The target is a phosphopantetheinyl transferase from Gemmatimonas aurantiaca.

Target sequence: MHTLATLPRTLSPGHAHLYIVVIADWLPVALDVLQATISAEEQTRMRRFRQHADQERFLVAHGTLRLLLGRHLDREPVRLAFRTGARGKPWIATDTIGDAITEPPLHFNLAHAGGVVVIGIAERPLGVDVEMVPATTTAPDPGPAFDLTQQWVRHEALQKATGLGLGAEILEPQTLDATEASPPLRVVDISLASNLDPARPEQTYAASVAMDASLTTVCTFRLVALSHHP

Starting nanobody, numbered sequentially along the chain: QVQLVESGGGLVQAGGTLKLSCAASGSTSNIFLMAWYRQAPGKQRELVASIFSNGRINYADSVKGRFTISKDNAENTLYLRMNSLKPEDTAVYYCKAITQTGTIFRTYWGQGTQVTVSS

A model of the two together, with the target as the first chain:
């Protein structure tokens, strides 16, 4: 388990960092910090969710994302600006770091399932996905359901790693080469413990990261909140 | 490497049927997934149907019950049978293949075939 204070501040070359965030670890002790961390626009978006659980998941996911990105960029989390790509994948606007039109210094992606959030951060493009494995009537062996879910999760992570979807690839002249239409991606499956979320003590998860093939190493951290309470 | 060639597109009246084909050639023994996507003018390309190497099939909600994906493994040919076609199905349809070698995945696209559904 790691706190923000114990995390590496920099990414080693060729590394991607994955952060496992359990909502139940954060809400009891970090609500005020997370609310102060998200932007006014994000607070407005959060309040549009009709279900309180969806609001809480949004707050924890976006709040911890901003804390992590702010730490890596040495910037105030609330002041980070995001732009949205053609398929809705967000990325860091470079004008918050002093240059309005450059390649983003960091890439990120996030996914959630149940009370679990997965955040990937790297210097090259990546996508993450996590899904709850459905319970089956063939218990106690979840193997087939897990394998099918893992296969789907790999596909979703691959799609998210592109960021723009297939339309953007067709619109770019270099994507018309049928022999090597897209850069190769490395996919790494991520093992998640079934006891991660105390609200779902027997839930199994399938998770993967798909990333630029120049990234060779995935470092996984379970990120927990620390607060100083009397 | 994998090369994909689509065929079977054309003009059809609403309510009609078309069958698209995608012939895969080259290094096809390590296919992880094959899929059909479509792109209407001014829209993002979207998944229509996919089939994994183990036979699992997925459909977009907008085509469930009307479209059927299948694959002939001996001929490495992917099919899409489209029934009850609607004007909103008008798009360029693209074949996709994803191959897997170890941890490395590669994506290949065909050139697309036009489907036009007239009202």
């Amino acid at each position: 388990m790691h706190t923000l204070a114990t995390l590496p501040r920099t990414l080693s070359p060729g590394h991607a960092h994955l952060y496992i965030v359990v909502i139940a670890d954060w809400l009891p002790v970090a609500l005020d910090v997370l609310q102060a961390t998200i932007s006014a626009e994000e607070q407005t978006r959060m309040r549009r969710f009709r279900q309180h659980a969806d609001q809480e998941r949004f707050l924890v996911a976006h709040g911890t994302l901003r804390l992590l990105l702010g730490r890596h960029l040495d910037r105030e989390p609330v002041r980070l600006a995001f732009r949205t790509g053609a398929r809705g994948k967000p990325w860091i606007a470079t004008d918050t770091i002093g240059d309005a039109i450059t390649e983003p210094p960091l890439h990120f992606n996030l996914a959630h399932a149940g009370g679990v959030v997965v955040i990937g951060i790297a210097e090259r493009p990546l996508g993450v996905d996590v899904e709850m494995v459905p319970a089956t009537t063939t218990a106690p062996d979840p193997g087939p359901a897990f394998d099918l879910t893992q296969q789907w999760v790999r596909h979703e992570a691959l799609q998210k790693a592109t960021g723009l979807g297939l339309g953007a690839e067709i619109l770019e002249p270099q994507t018309l080469d049928a022999t090597e239409a897209s850069p190769p991606l490395r996919v790494v499956d991520i093992s998640l413990a079934s006891n991660l979320d105390p609200a779902r003590p027997e839930q199994t998860y399938a998770a993967s990261v798909a990333m630029d093939a120049s990234l060779t190493t995935v470092c996984t951290f379970r990120l927990v909140a620390l607060s100083h309470h009397p | 490497q994998v090369q994909l060639v689509e065929s079977g597109g054309g003009l059809v009246q609403a309510g009609g049927t078309l069958k698209l084909s995608c012939a895969a050639s080259g290094s096809t023994s390590n296919i992880f997934l094959m899929a059909w996507y479509r792109q209407a003018p001014g829209k993002q390309r979207e998944l229509v149907a996919s089939i994994f190497s183990n036979g699992r099939i997925n459909y977009a909600d907008s085509v469930k019950g009307r479209f059927t994906i299948s694959k002939d493994n001996a001929e490495n040919t992917l099919y899409l049978r489209m029934n009850s076609l609607k004007p909103e199905d008008t798009a360029v349809y693209y074949c996709k293949a994803i191959t897997q070698t170890g941890t490395i995945f590669r994506t290949y696209w065909g050139q697309g075939t036009q489907v036009t559904v007239s009202s």

All structures and outcomes here are computed predictions, and none has been tested in the laboratory.

## Round 1: Phe105Leu

What does Phe105Leu, in the nanobody's CDR3, do to the starting design? Predicted binding is greatly reduced. Phe105 packs against the target's Leu158 and Val187 and makes a backbone hydrogen bond with its Leu185. With leucine, the model cannot place the nanobody reliably, which suggests that this greasy patch needs a broad ring. The starting design remains the current lead.

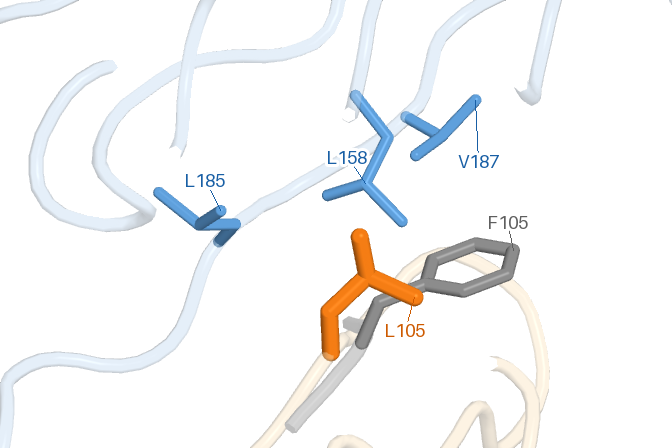
Phe105Leu near the target's Leu158, Leu185 and Val187, with the old side chain gray, the new one orange and target residues blue. In every panel, a dashed line is a polar contact in that particular model; the text counts only contacts that most of the models share.

## Round 2: Phe32Gln and Tyr108His

How does the nanobody fare with Phe32Gln in CDR1 and Tyr108His in CDR3? It is far less likely to bind, by the model, and both are dropped. Phe32 rests against the target's Gln151, while Tyr108 has no lasting contact. The variant yields no trustworthy arrangement to inspect. Losing the hydrophobic ring at 32 could matter, but the two effects cannot be separated.

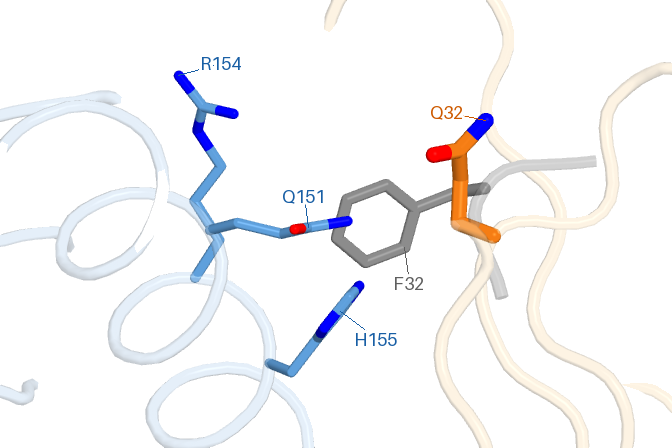
Phe32Gln beside the target's Gln151, Arg154 and His155.

## Round 3: Thr103Asp

What follows from Thr103Asp in CDR3? It is predicted to stabilize the complex, and the variant becomes the current lead. Thr103 hydrogen-bonds to the target's Arg186 and, backbone to backbone, to its Val187. Aspartate keeps the backbone bond, lies against Arg186 and forms a salt bridge with it. A short polar side chain that pairs well with arginine seems to suit this spot.

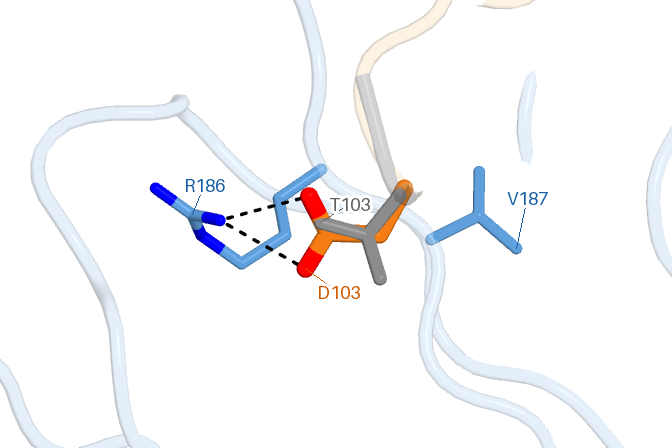
Thr103Asp with the target's Arg186 and Val187.

## Round 4: Thr107Ile

What is the effect of Thr107Ile, further along CDR3? Predicted binding is improved, and Ile107 is carried forward. Threonine only grazes the target's Ser182. Isoleucine packs against the target's Leu158 and Thr162, and its backbone hydrogen-bonds with Ser182. Replacing a hydroxyl with hydrocarbon probably fills this nonpolar site better and seats the loop.

The nanobody's framework gains contacts too: Leu4 with the target's Thr179, Tyr37 with its His155 and Leu47 with its Trp152.

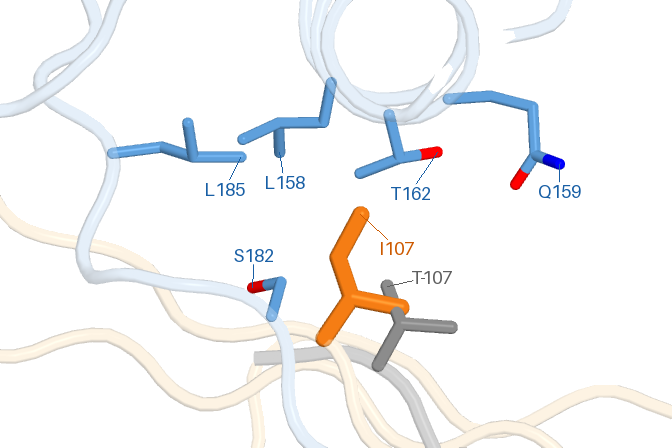
Thr107Ile among the target's Leu158, Gln159, Thr162, Ser182 and Leu185.

## Round 5: Phe105Tyr

How does Phe105Tyr in CDR3 compare with the current lead? Predicted binding is essentially unchanged, so the lead stays. Tyrosine keeps the packing on the target's Leu158 and Val187 and the backbone bond to its Leu185, though the nanobody's Gln111 loses touch with the target's Asp177. Set beside round 1, this suggests that the ring matters and the hydroxyl is merely tolerated.

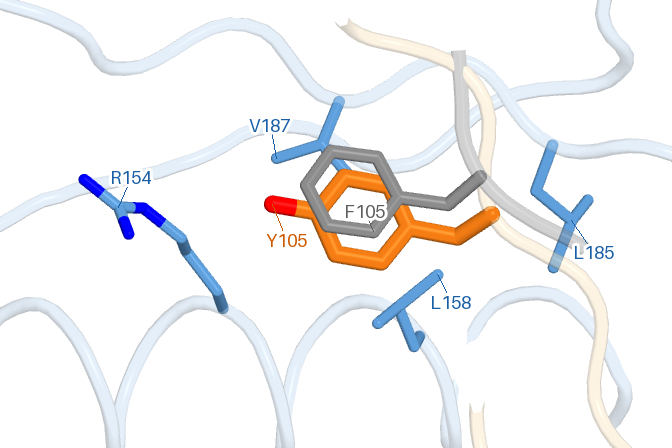
Phe105Tyr near the target's Arg154, Leu158, Leu185 and Val187.

## Round 6: Phe32Trp and Phe105Tyr

What happens when Phe32Trp in CDR1 accompanies Phe105Tyr? The pair is predicted to stabilize the complex, and both enter the current lead. Where Phe32 touches the target's Gln151, the larger tryptophan lies across its Arg154, His155 and Leu158. Tyr105 retains the contacts of phenylalanine. Since Phe105Tyr alone is neutral, the gain most likely comes from tryptophan covering more of the target's helix.

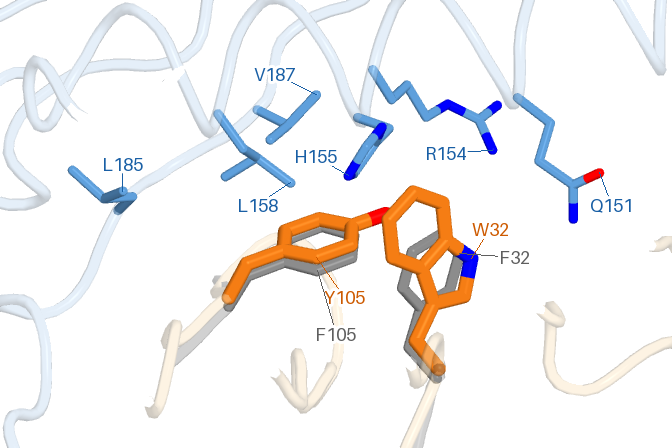
Phe32Trp and Phe105Tyr with the target's Gln151, Arg154, His155, Leu158, Leu185 and Val187.

## Round 7: Leu33Arg

What does Leu33Arg do in CDR1? It is predicted to destabilize the complex severely and is discarded. Leu33 packs on the target's His155, and arginine keeps that contact while adding a hydrogen bond to it. The contacts alone do not explain the loss. Perhaps confining a long, charged side chain here costs more than the bond repays.

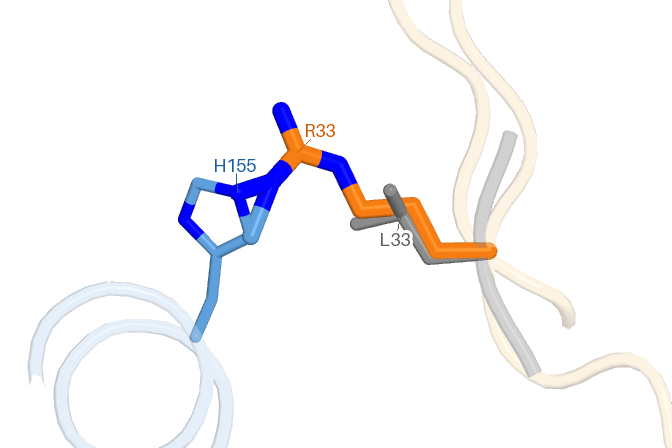
Leu33Arg next to the target's His155.

## Round 8: Phe52Ile and Ile104Tyr

Where do Phe52Ile in CDR2 and Ile104Tyr in CDR3 leave the design? Predicted binding falls sharply, and neither is kept. Phe52 covers the target's Gln151, Trp152 and His155, while Ile104 sits against its Pro184 and Arg186. After the substitutions, the model finds no dependable binding position. Isoleucine may cover too little of the helix, tyrosine may crowd the strand, or both.

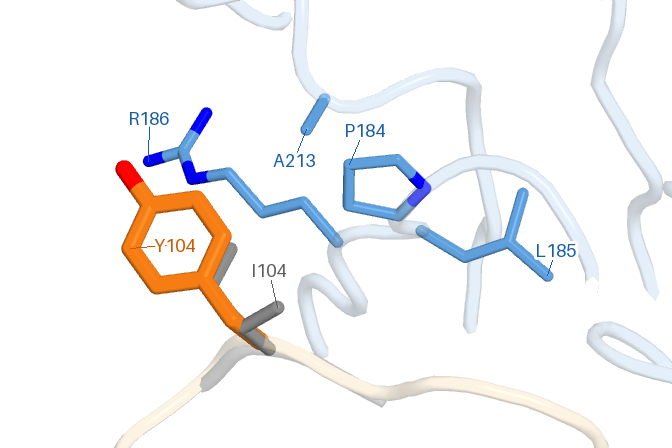
Ile104Tyr near the target's Pro184, Leu185, Arg186 and Ala213.

## Round 9: Arg56Met and Ile98Leu

What comes of Arg56Met in CDR2 together with Ile98Leu in CDR3? The variant is less likely to bind, by the model, so the current lead stands. Met56 touches the target's Leu148, as arginine does, and Leu98 still touches its Leu158. However, the nanobody's Trp32 loses Leu158 and meets the target's Gln151, to which the nanobody's Asn54 also gains a hydrogen bond. Disturbed packing may be responsible, but this round cannot say which substitution causes it.

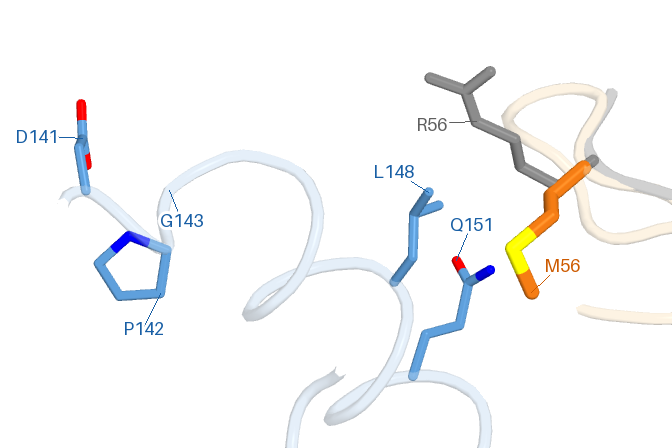
Arg56Met near the target's Asp141, Pro142, Gly143, Leu148 and Gln151.

## Round 10: Tyr105Asp and Tyr108Phe

How do Tyr105Asp and Tyr108Phe, both in CDR3, affect the complex? They are predicted to destabilize it greatly and are set aside. Asp105 keeps the target's Leu158 and the backbone bond to its Leu185, but loses its Val187. Either ring at 108 rests on the target's Ala181.

Elsewhere in the nanobody, Trp32 loses the target's Arg154 and Asp103 loses its backbone bond to Val187, although Asn54 gains a bond to Gln151. A charge on a greasy patch is the likelier culprit, consistent with round 1, but it is not tested alone.

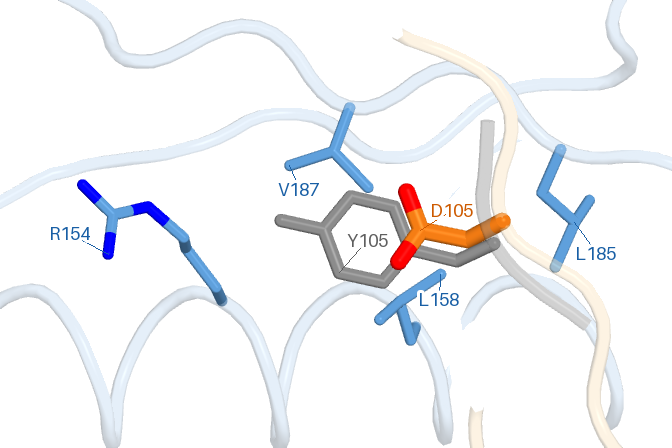
Tyr105Asp with the target's Arg154, Leu158, Leu185 and Val187.

## Round 11: Thr101Arg

What does Thr101Arg in CDR3 change? Predicted binding stays about level, and the current lead keeps threonine. Neither side chain holds a contact with the target, which probably explains why so different a residue is tolerated. Elsewhere, the nanobody's Asn54 gains a hydrogen bond to the target's Gln151, while the nanobody's Trp109 loses its backbone bond to the target's Glu180.

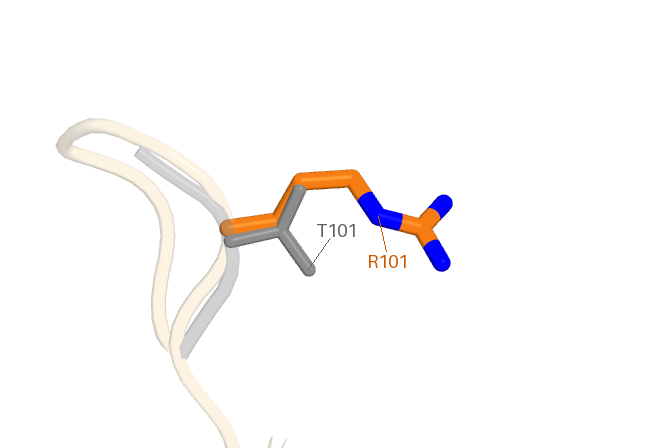
Thr101Arg, with no target residue close enough to be drawn.

## Round 12: Arg56Gly and Arg106Gln

What is the result of Arg56Gly in CDR2 with Arg106Gln in CDR3? The variant is about as likely to bind, by the model, and is not adopted. Glycine gives up the packing on the target's Leu148 and only brushes its Gln151. Gln106 trades packing on the target's Pro184 for a hydrogen bond to the Ser182 backbone. The nanobody's Trp32 and Asn54 both pick up Gln151. Neither arginine appears essential, though gains could be masking losses.

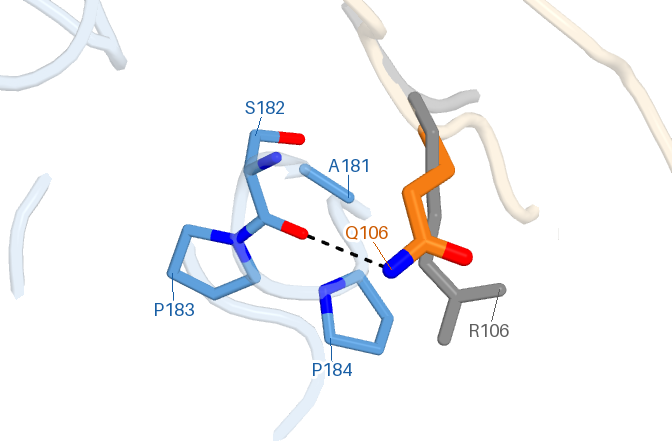
Arg106Gln beside the target's Ala181, Ser182, Pro183 and Pro184.

## Round 13: Leu33Val

How does the design respond to Leu33Val in CDR1? Predicted binding is about the same, so Leu33 stays. Valine packs on the target's His155 as leucine does, and the nanobody's Asn54 gains a hydrogen bond to the target's Gln151. Taken with round 7, this suggests that a modest hydrophobic side chain suffices here, whatever its exact length.

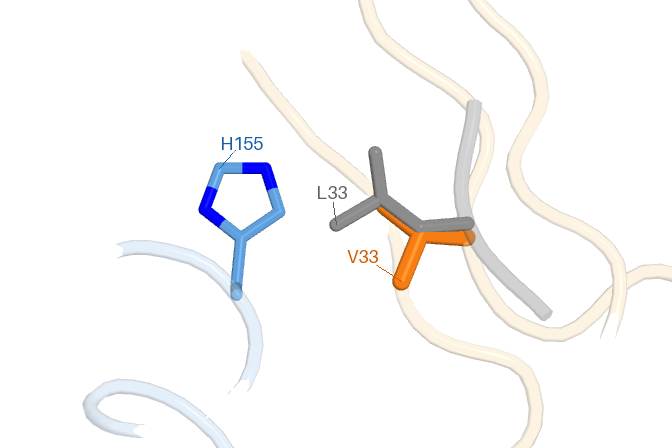
Leu33Val next to the target's His155.

## Round 14: Ile107Phe

What does Ile107Phe in CDR3 bring? Predicted binding is reduced, and the current lead retains isoleucine. The ring keeps the target's Leu158 and the hydrogen bonds with its Ser182, and also packs against Thr162, Ser182 and Leu185.

Other nanobody residues let go, however. Lys96 loses its bond to the target's His155, Ile98 loses Leu158 and Ile104 loses Pro184, although Asn54 gains a bond to Gln151. Phenylalanine seems to overfill a site that isoleucine fits, displacing the rest of the loop.

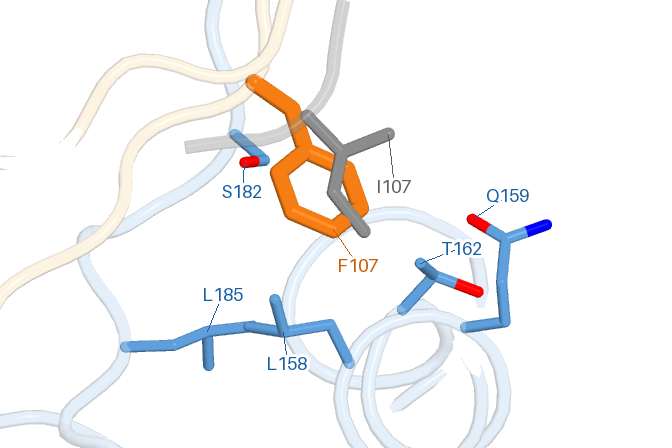
Ile107Phe among the target's Leu158, Gln159, Thr162, Ser182 and Leu185.

## Round 15: Arg106Gln

What does Arg106Gln in CDR3 do by itself? It leaves predicted binding effectively unchanged and is not carried forward. Packing on the target's Pro184 again gives way to a hydrogen bond with the backbone of its Ser182, apparently an even trade. This implies that Arg56Gly in round 12 is also roughly neutral.

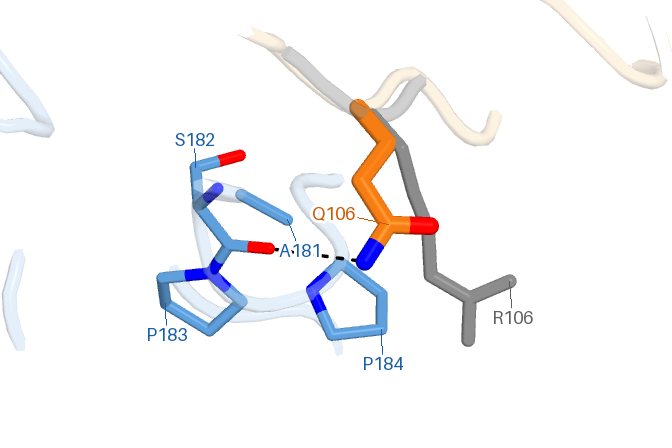
Arg106Gln with the target's Ala181, Ser182, Pro183 and Pro184.

## Round 16: Asp103Ser

How much does Asp103Ser in CDR3 matter? Predicted binding is essentially unchanged, and Asp103 stays. Serine replaces the salt bridge and packing on the target's Arg186 with a hydrogen bond, and keeps the backbone bond to its Val187. Charge alone therefore seems not to explain round 3. Aspartate and serine both lack threonine's branch next to the backbone, which may matter, but the contacts do not settle this.

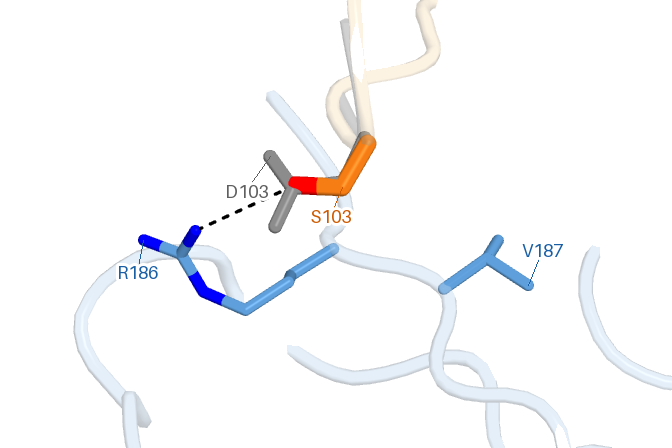
Asp103Ser with the target's Arg186 and Val187.

## Round 17: Ile98Leu

What does Ile98Leu in CDR3 do alone? It is predicted to destabilize the complex, so the current lead holds. Both isomers touch the target's Leu158, but with leucine the nanobody's Trp32 loses that residue, as in round 9. In the framework, Trp109 loses its backbone bond to the target's Glu180, while Gln44 gains a bond to the backbone of the target's Arg87. Isoleucine's shape probably leaves Trp32 better seated, and this substitution could account for the loss in round 9.

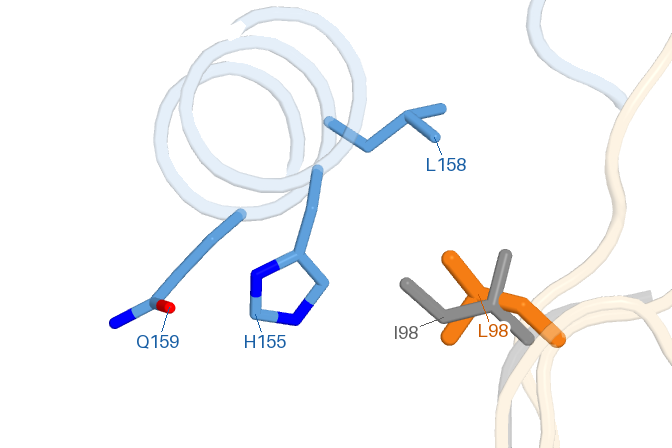
Ile98Leu near the target's His155, Leu158 and Gln159.

## What this target wants

The best design comes from round 6 and carries Phe32Trp, Thr103Asp, Phe105Tyr and Thr107Ile. By the model, it is far more likely to bind than the starting nanobody, and its interface is predicted with confidence.

Final sequence: QVQLVESGGGLVQAGGTLKLSCAASGSTSNIWLMAWYRQAPGKQRELVASIFSNGRINYADSVKGRFTISKDNAENTLYLRMNSLKPEDTAVYYCKAITQTGDIYRIYWGQGTQVTVSS

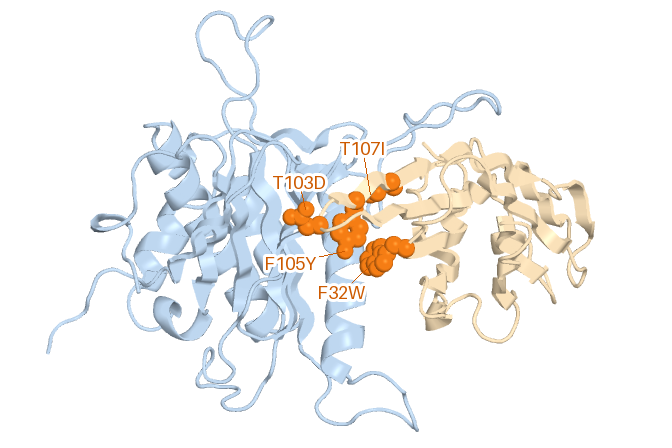
The final complex, with the target pale blue, the nanobody pale orange and the side chains that differ from the start as orange spheres.

The predictions favor close hydrophobic packing around the target's Leu158. On the nanobody, that means tryptophan at 32, phenylalanine or tyrosine at 105, and isoleucine at 98 and 107. Against the target's His155, they favor leucine or valine at 33. The nanobody's Phe52 and Lys96 also engage this helix, though neither is tested alone.

They also favor a CDR3 whose backbone pairs with the target's Val187, Leu185 and Ser182, through nanobody positions 103, 105 and 107, with aspartate or serine at 103 facing the target's Arg186. Nanobody positions 56, 101 and 106 appear more forgiving.

The predictions argue against losing the ring at 105, arginine at 33, leucine at 98 and phenylalanine at 107. The pairs Phe32Gln with Tyr108His and Phe52Ile with Ile104Tyr are also best avoided. Overall, the model favors side chains that fit without displacing their neighbors over those that simply add contacts.